The target is an SNase-like nuclease from Rhodobacterales.

Target sequence: MVKNCFIIGGRHVRNLVIVLLMGWAPIAAAEDHADNPYERYTAEVIRIIDGDTLEVRVELWPGLTASYSVRVRGIDAPERRGADCEEERAWGEEARQRAERLYDPESLVRLQNVEYDVYSGRVVADVLRWRSDRWLSFADEMIERGMAVEWYPDQDNILWCDLAQATI

Starting nanobody, numbered sequentially like the target: QVQLVESGGGLVQAGGSLRLSCAASGINFGLYAMAWYRQDPGKQRALVARIIGESVTVYDDSVKGRFTISRDNAKNTVHLQMNSLKPEDTAVYYCNARSIRNGRQYWGQGTQVTVSS

Folding the sequences together gives this model.
Amino acid sequence: MVKNCFIIGGRHVRNLVIVLLMGWAPIAAAEDHADNPYERYTAEVIRIIDGDTLEVRVELWPGLTASYSVRVRGIDAPERRGADCEEERAWGEEARQRAERLYDPESLVRLQNVEYDVYSGRVVADVLRWRSDRWLSFADEMIERGMAVEWYPDQDNILWCDLAQATI
Amino acid sequence: QVQLVESGGGLVQAGGSLRLSCAASGINFGLYAMAWYRQDPGKQRALVARIIGESVTVYDDSVKGRFTISRDNAKNTVHLQMNSLKPEDTAVYYCNARSIRNGRQYWGQGTQVTVSS
């Protein structure tokens, strides 16, 4: 049994050809296809709206710019406006200020996996910044600092006031 | 394994001060709301102070203006500065950590504070 080995035998090319063809196609085609030009944008931060939302400017073409409200994918942050309690409002303002220190106005970010959210009229995306030798994730940085939690639209809403005011 | 270790309790005269400390290990400290609770004999634990995020604080009305909660995320510690102590402040004080991700709690073993007249 030599299937657990990729031994190449010329006399049995028919069997090896079948195995090689099956092994070739899936592996050779499994490259990262994130290089779609509509999957990545460079944007300039205009302002941080709150801990999971920012306004950016994108140059779509030389001399053609657009502004977006970007909802950062995969997190939820405490609300500033419309907070249900003072603790949530204060926490939300702290989250906004932390995000602004990391992603200050006029700095550049990368938007990835950009999707239009018809309900809010906003863009949903991954937001990244370059630092030194690697890309850092807005979502990860906010989670690591306790300013947001992982969250997706198919999950229950985060009850920030319950987290802030929790008793036994 | 998560550990919260309190220190700084003891006996003090009314009007005096104490500083409680809680050292945390086994958690990612920045992802936890930190708090001090007190327990009187025969009663349930009651919140004294909580610190959320970097600086958002909540106090029981009976300690506002006298107690100050603070945290040092670099040292994984939370503190309760207790000033103008009264005999009514006598209790066992517990450090509490609550995950902001899932609400899971951890407790220290408690430290006795006794305020004499």

All structures, and all judgments of whether binding rose, fell or held, were computed rather than measured.

Round 1 changed V to L at position 56 in CDR2, and the nanobody became a much weaker predicted binder. V56 had rested against A90 and W91 on a target helix, whereas the variant had no reliable docking arrangement. The longer leucine may not have fitted there.

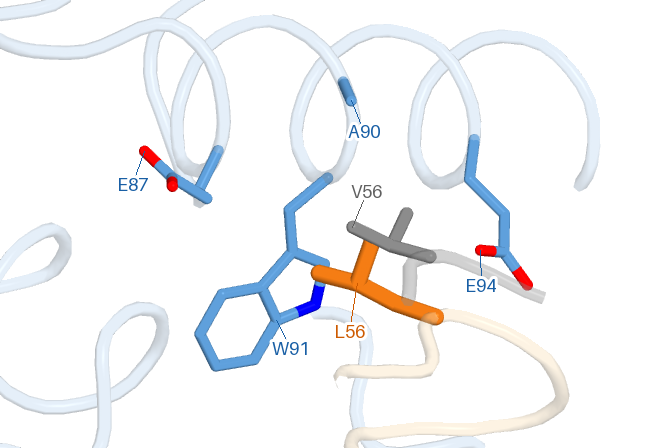
V to L at 56 beside target E87, A90, W91 and E94, with the old side chain gray, the new one orange and target residues blue. These views use one predicted model apiece and draw its polar contacts as dashes; the text goes by what most predictions agree on, which may be fewer bonds.

In round 2, I to Y at position 52 in CDR2 was predicted to be highly detrimental to binding. I52 had lain against target W91 and A164. The variant could not be placed with confidence, perhaps because the ring crowded those residues.

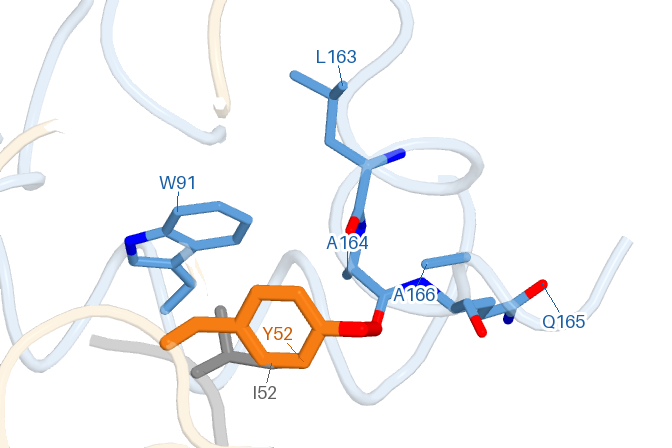
I to Y at 52, with target W91 and L163 to A166.

Round 3 introduced L to T at position 31 in CDR1, which raised predicted affinity. Both side chains touched target E144, so the contacts did not explain the gain, though a small polar residue may suit a charged neighbor better than leucine. This design became the reference.

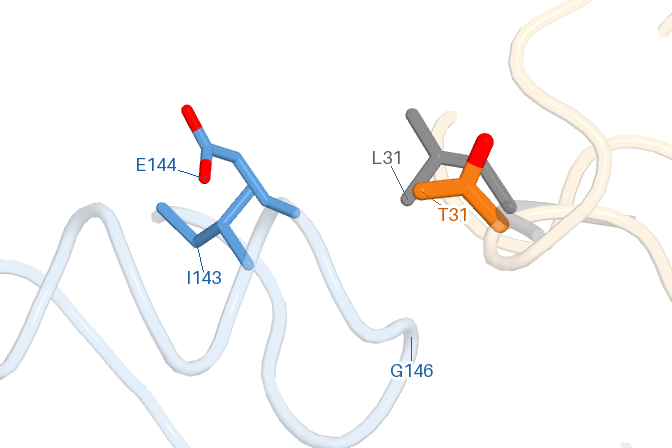
L to T at 31, with target I143, E144 and G146.

In round 4, I to V at position 52 seemed to enhance modelled affinity greatly. Valine kept the contacts with target W91 and A164. Elsewhere, binder Y37 reached target T167, binder R50 reached A164, and binder R98 traded contact with A166 for a hydrogen bond to the I168 backbone. The interface may have settled differently around the valine. The reference now carried T31 and V52.

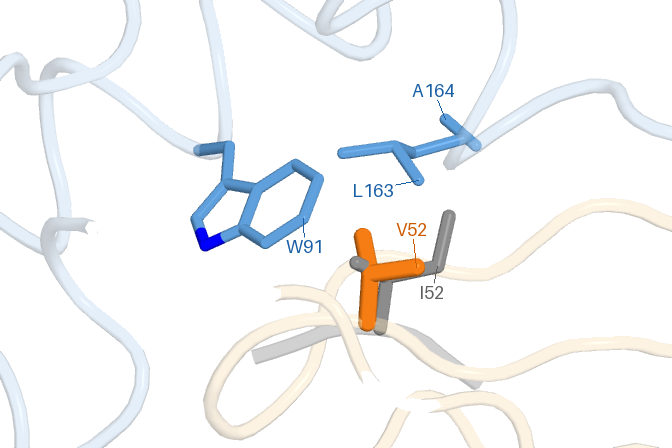
I to V at 52, with target W91, L163 and A164.

After V to Y at position 56 in round 5, predicted binding deteriorated sharply. The ring met target W91 and M147 instead of A90 and W91, and the nanobody shifted. Binder R50 gained hydrogen bonds to the target backbone, but contacts with target E144, A164 and T167 were lost. As with leucine, extra bulk appeared unwelcome.

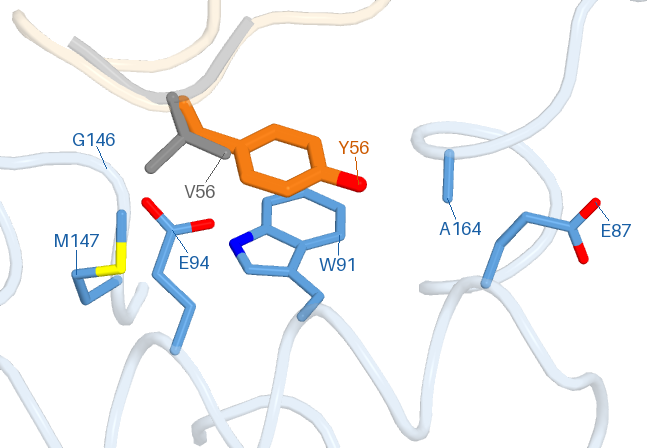
V to Y at 56, with the old binder overlaid on the new pose, near target E87, W91, E94 and M147.

The round 6 variant, S to F at position 55 in CDR2, was predicted to bind far worse. S55 had hydrogen-bonded to target E94 through both backbone and side chain. Phenylalanine had no hydroxyl to offer that carboxylate, and no dependable complex emerged.

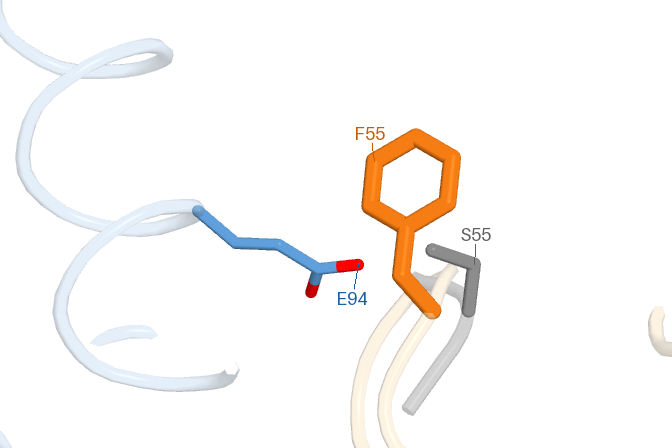
S to F at 55, overlaid on the earlier pose, beside target E94.

Once round 7 introduced T to D at position 31, the nanobody became a far weaker predicted binder. Its placement was uncertain. Threonine had touched target E144, so aspartate probably brought two negative charges together.

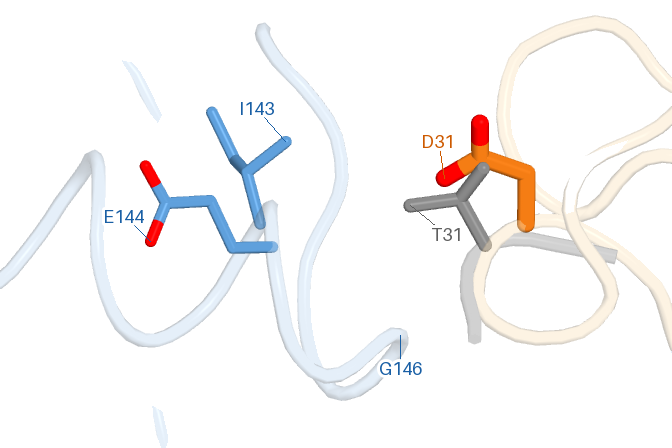
T to D at 31, with target I143, E144 and G146.

In round 8, S to Y at position 55 was predicted to be very harmful to binding. The nanobody moved, and Y55 lay against target I143 and E144, giving up the hydrogen bonds to E94. Binder T31 lost E144, and new framework contacts did not compensate. A hydroxyl on a long ring apparently could not stand in for serine's.

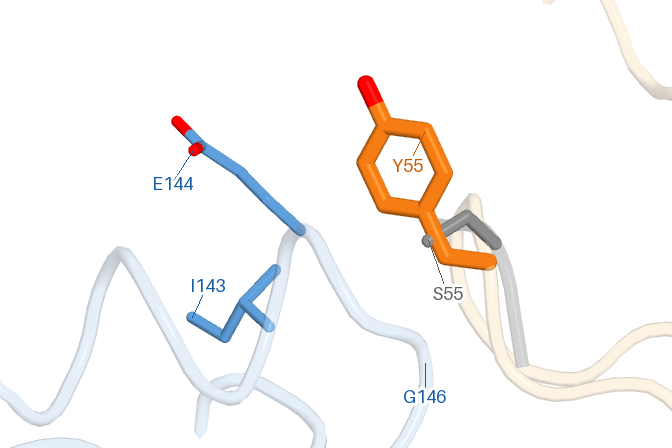
S to Y at 55, with the old binder overlaid on the new pose, near target I143, E144 and G146.

Introducing V to L at position 52 in round 9 kept predicted affinity about the same. Leucine also touched target W91 and A164. Binder W107 gained contact with target I168, while binder R98 lost its hydrogen bond there and Y37 and R50 each lost a contact. Since leucine is as large as isoleucine, size alone could not explain round 4. V52 stayed in the reference.

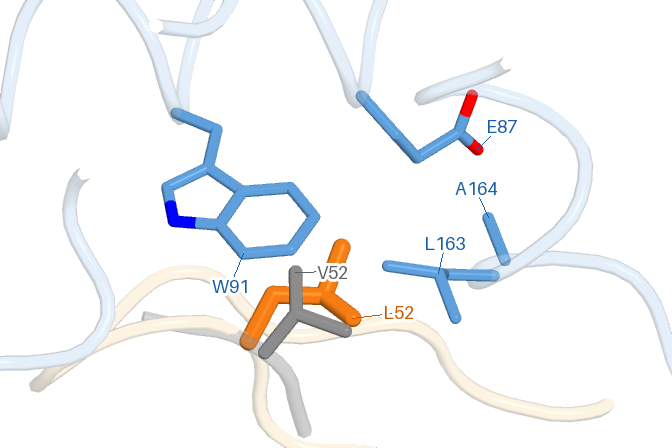
V to L at 52, with target E87, W91, L163 and A164.

In round 10, V to F at position 56 seemed to diminish modelled affinity severely. Phenylalanine left target A90 for W91 and A164, and the nanobody shifted, with much the same gains and losses as for tyrosine. This pointed to bulk, rather than tyrosine's hydroxyl, as the difficulty.

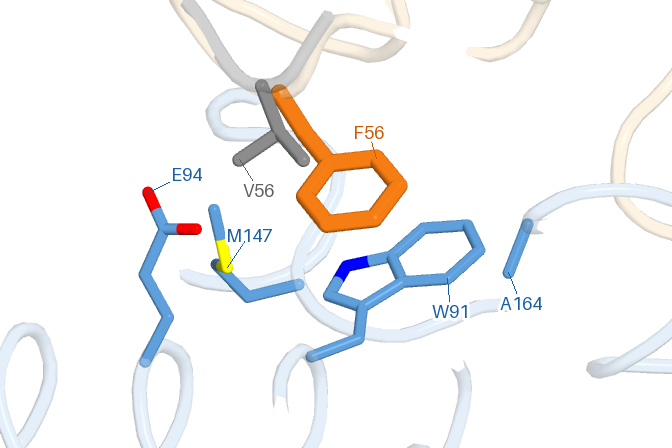
V to F at 56, with the old binder overlaid on the new pose, near target W91, E94, M147 and A164.

Predicted binding after T to A at position 31 in round 11 remained comparable. Where threonine had pressed against target E144, alanine only grazed I143, E144 and G146. Close contact here therefore seemed dispensable. The reference kept T31.

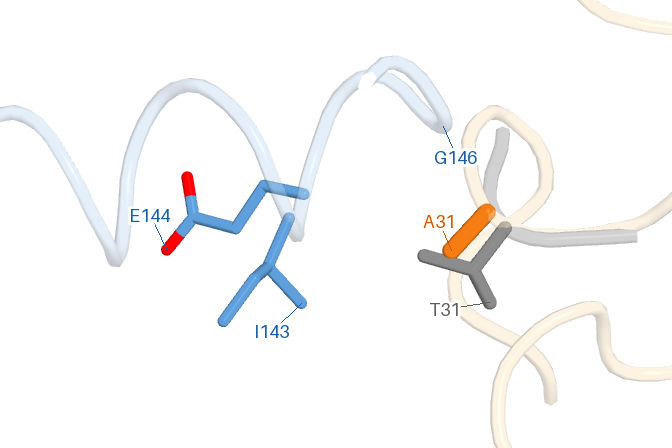
T to A at 31, with target I143, E144 and G146.

The round 12 variant, R to L at position 50 in CDR2, was expected to bind much worse. Arginine had touched target A164 and A166 and hydrogen-bonded to the A166 backbone. Leucine kept only the A164 contact. Despite new contacts elsewhere, binder T31, Y37 and V52 lost theirs with E144, T167 and A164, respectively. A nonpolar side chain may have left the target's backbone poorly satisfied.

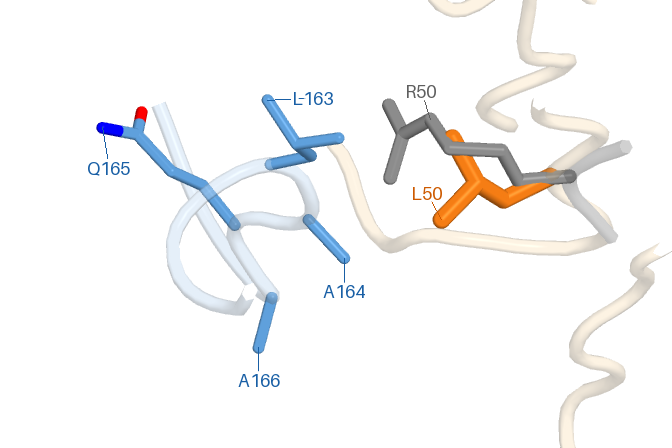
R to L at 50, with target L163 to A166.

With R to I at position 50 in round 13, the nanobody became a much weaker predicted binder. No trustworthy arrangement was found. Like leucine, isoleucine could not replace arginine's hydrogen bond to the target backbone, a plausible shared cause.

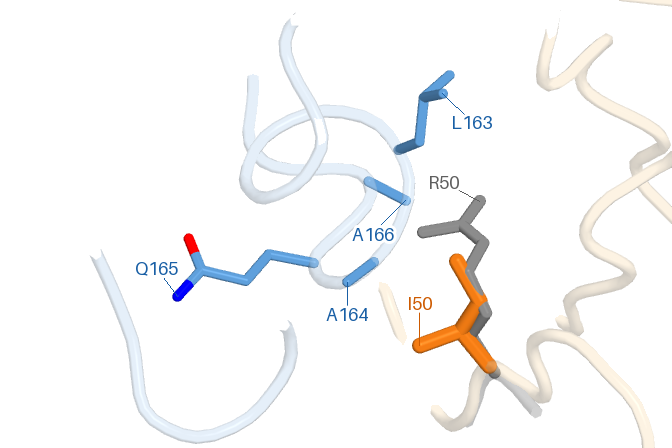
R to I at 50, with target L163 to A166.

In round 14, S to G at position 55 was predicted to be strongly detrimental. The complex could not be modelled with confidence. Glycine added no bulk, so the likelier causes were a looser loop or the loss of the hydroxyl that had bonded to target E94.

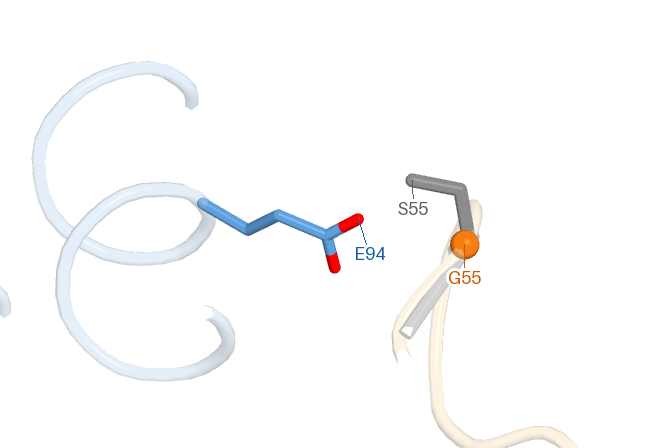
S to G at 55, overlaid on the earlier pose, beside target E94.

Introducing R to S at position 50 in round 15 raised predicted affinity. Serine hydrogen-bonded to the backbone of target A164, replacing arginine's bond to A166. Binder L47 now touched A166 and V58 reached Q165, while Y37 lost T167. Set beside leucine and isoleucine, this suggested that the position needed a hydrogen-bonding group more than length or charge. S50 joined T31 and V52 in the reference.

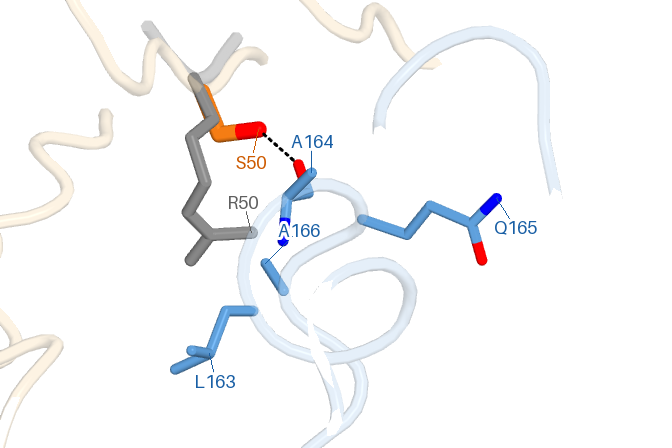
R to S at 50, with target L163 to A166.

In round 16, R to K at position 98 in the binder's CDR3 seemed to leave modelled affinity intact. Lysine, also long and positive, reproduced both the contact with target I168 and the hydrogen bond to its backbone. The reference retained arginine.

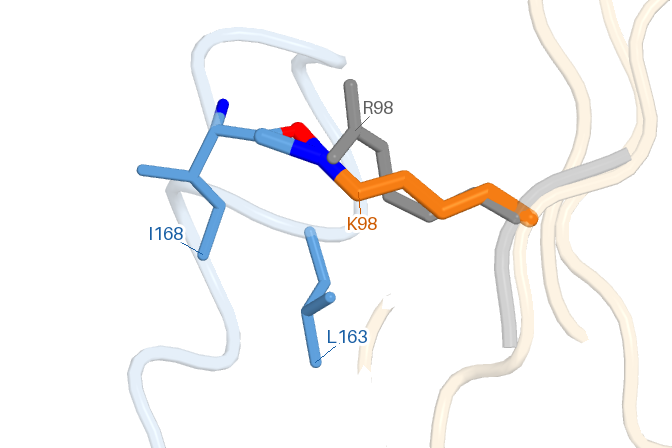
R to K at binder position 98, with target L163 and I168.

After G to N at position 53 in CDR2 in round 17, predicted binding deteriorated greatly. Glycine had only brushed target W91, E94 and M147, and the variant had no convincing placement. There may have been no room for a side chain, or the loop may have needed glycine's backbone freedom.

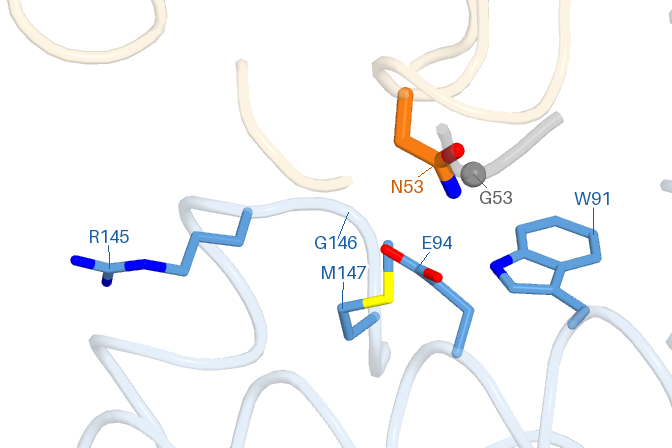
G to N at 53, with target W91, E94 and R145 to M147.

The best design was the round 15 reference, combining L to T at 31, R to S at 50 and I to V at 52. It had a confidently modelled interface and was predicted to bind far better than the starting nanobody.

Final sequence: QVQLVESGGGLVQAGGSLRLSCAASGINFGTYAMAWYRQDPGKQRALVASIVGESVTVYDDSVKGRFTISRDNAKNTVHLQMNSLKPEDTAVYYCNARSIRNGRQYWGQGTQVTVSS

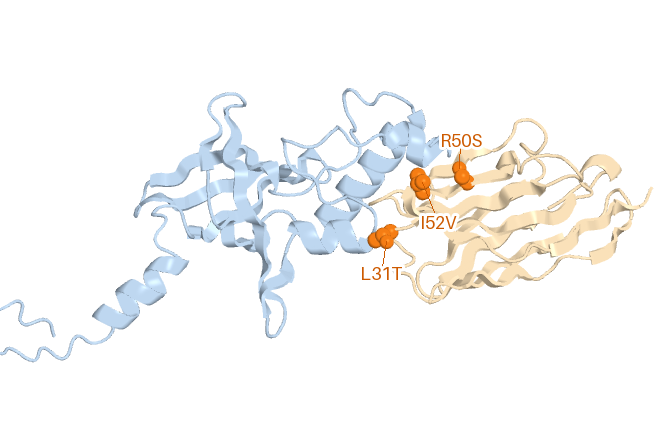
The final complex, with the target pale blue, the binder pale orange and the side chains that differ from the start as orange spheres.

For this target, the predictions favored compact CDR2 side chains around W91 and E94. Binder position 52, against target W91 and A164, suited valine or leucine, while position 56, against the helix from E87 to E94, preferred valine to every larger residue tried. Serine was favored at 55 for hydrogen bonding to target E94, and at 50 for bonding to the A164 backbone. Position 53 was best left as glycine. Position 31, beside target E144, favored a small uncharged residue, and binder position 98 accepted arginine or lysine against I168.

Other contacts in the final model went untested. Binder E54 formed salt bridges with target R98 and R101, despite lying near the like-charged E94. Binder I100 lay against W91, G146 and V149, V58 against E87 and Q165, and L47 against A166.

The predictions argued against aromatic rings at 52, 55 and 56, leucine at 56, glycine at 55, asparagine at 53, branched nonpolar residues at 50, and a negative charge at 31.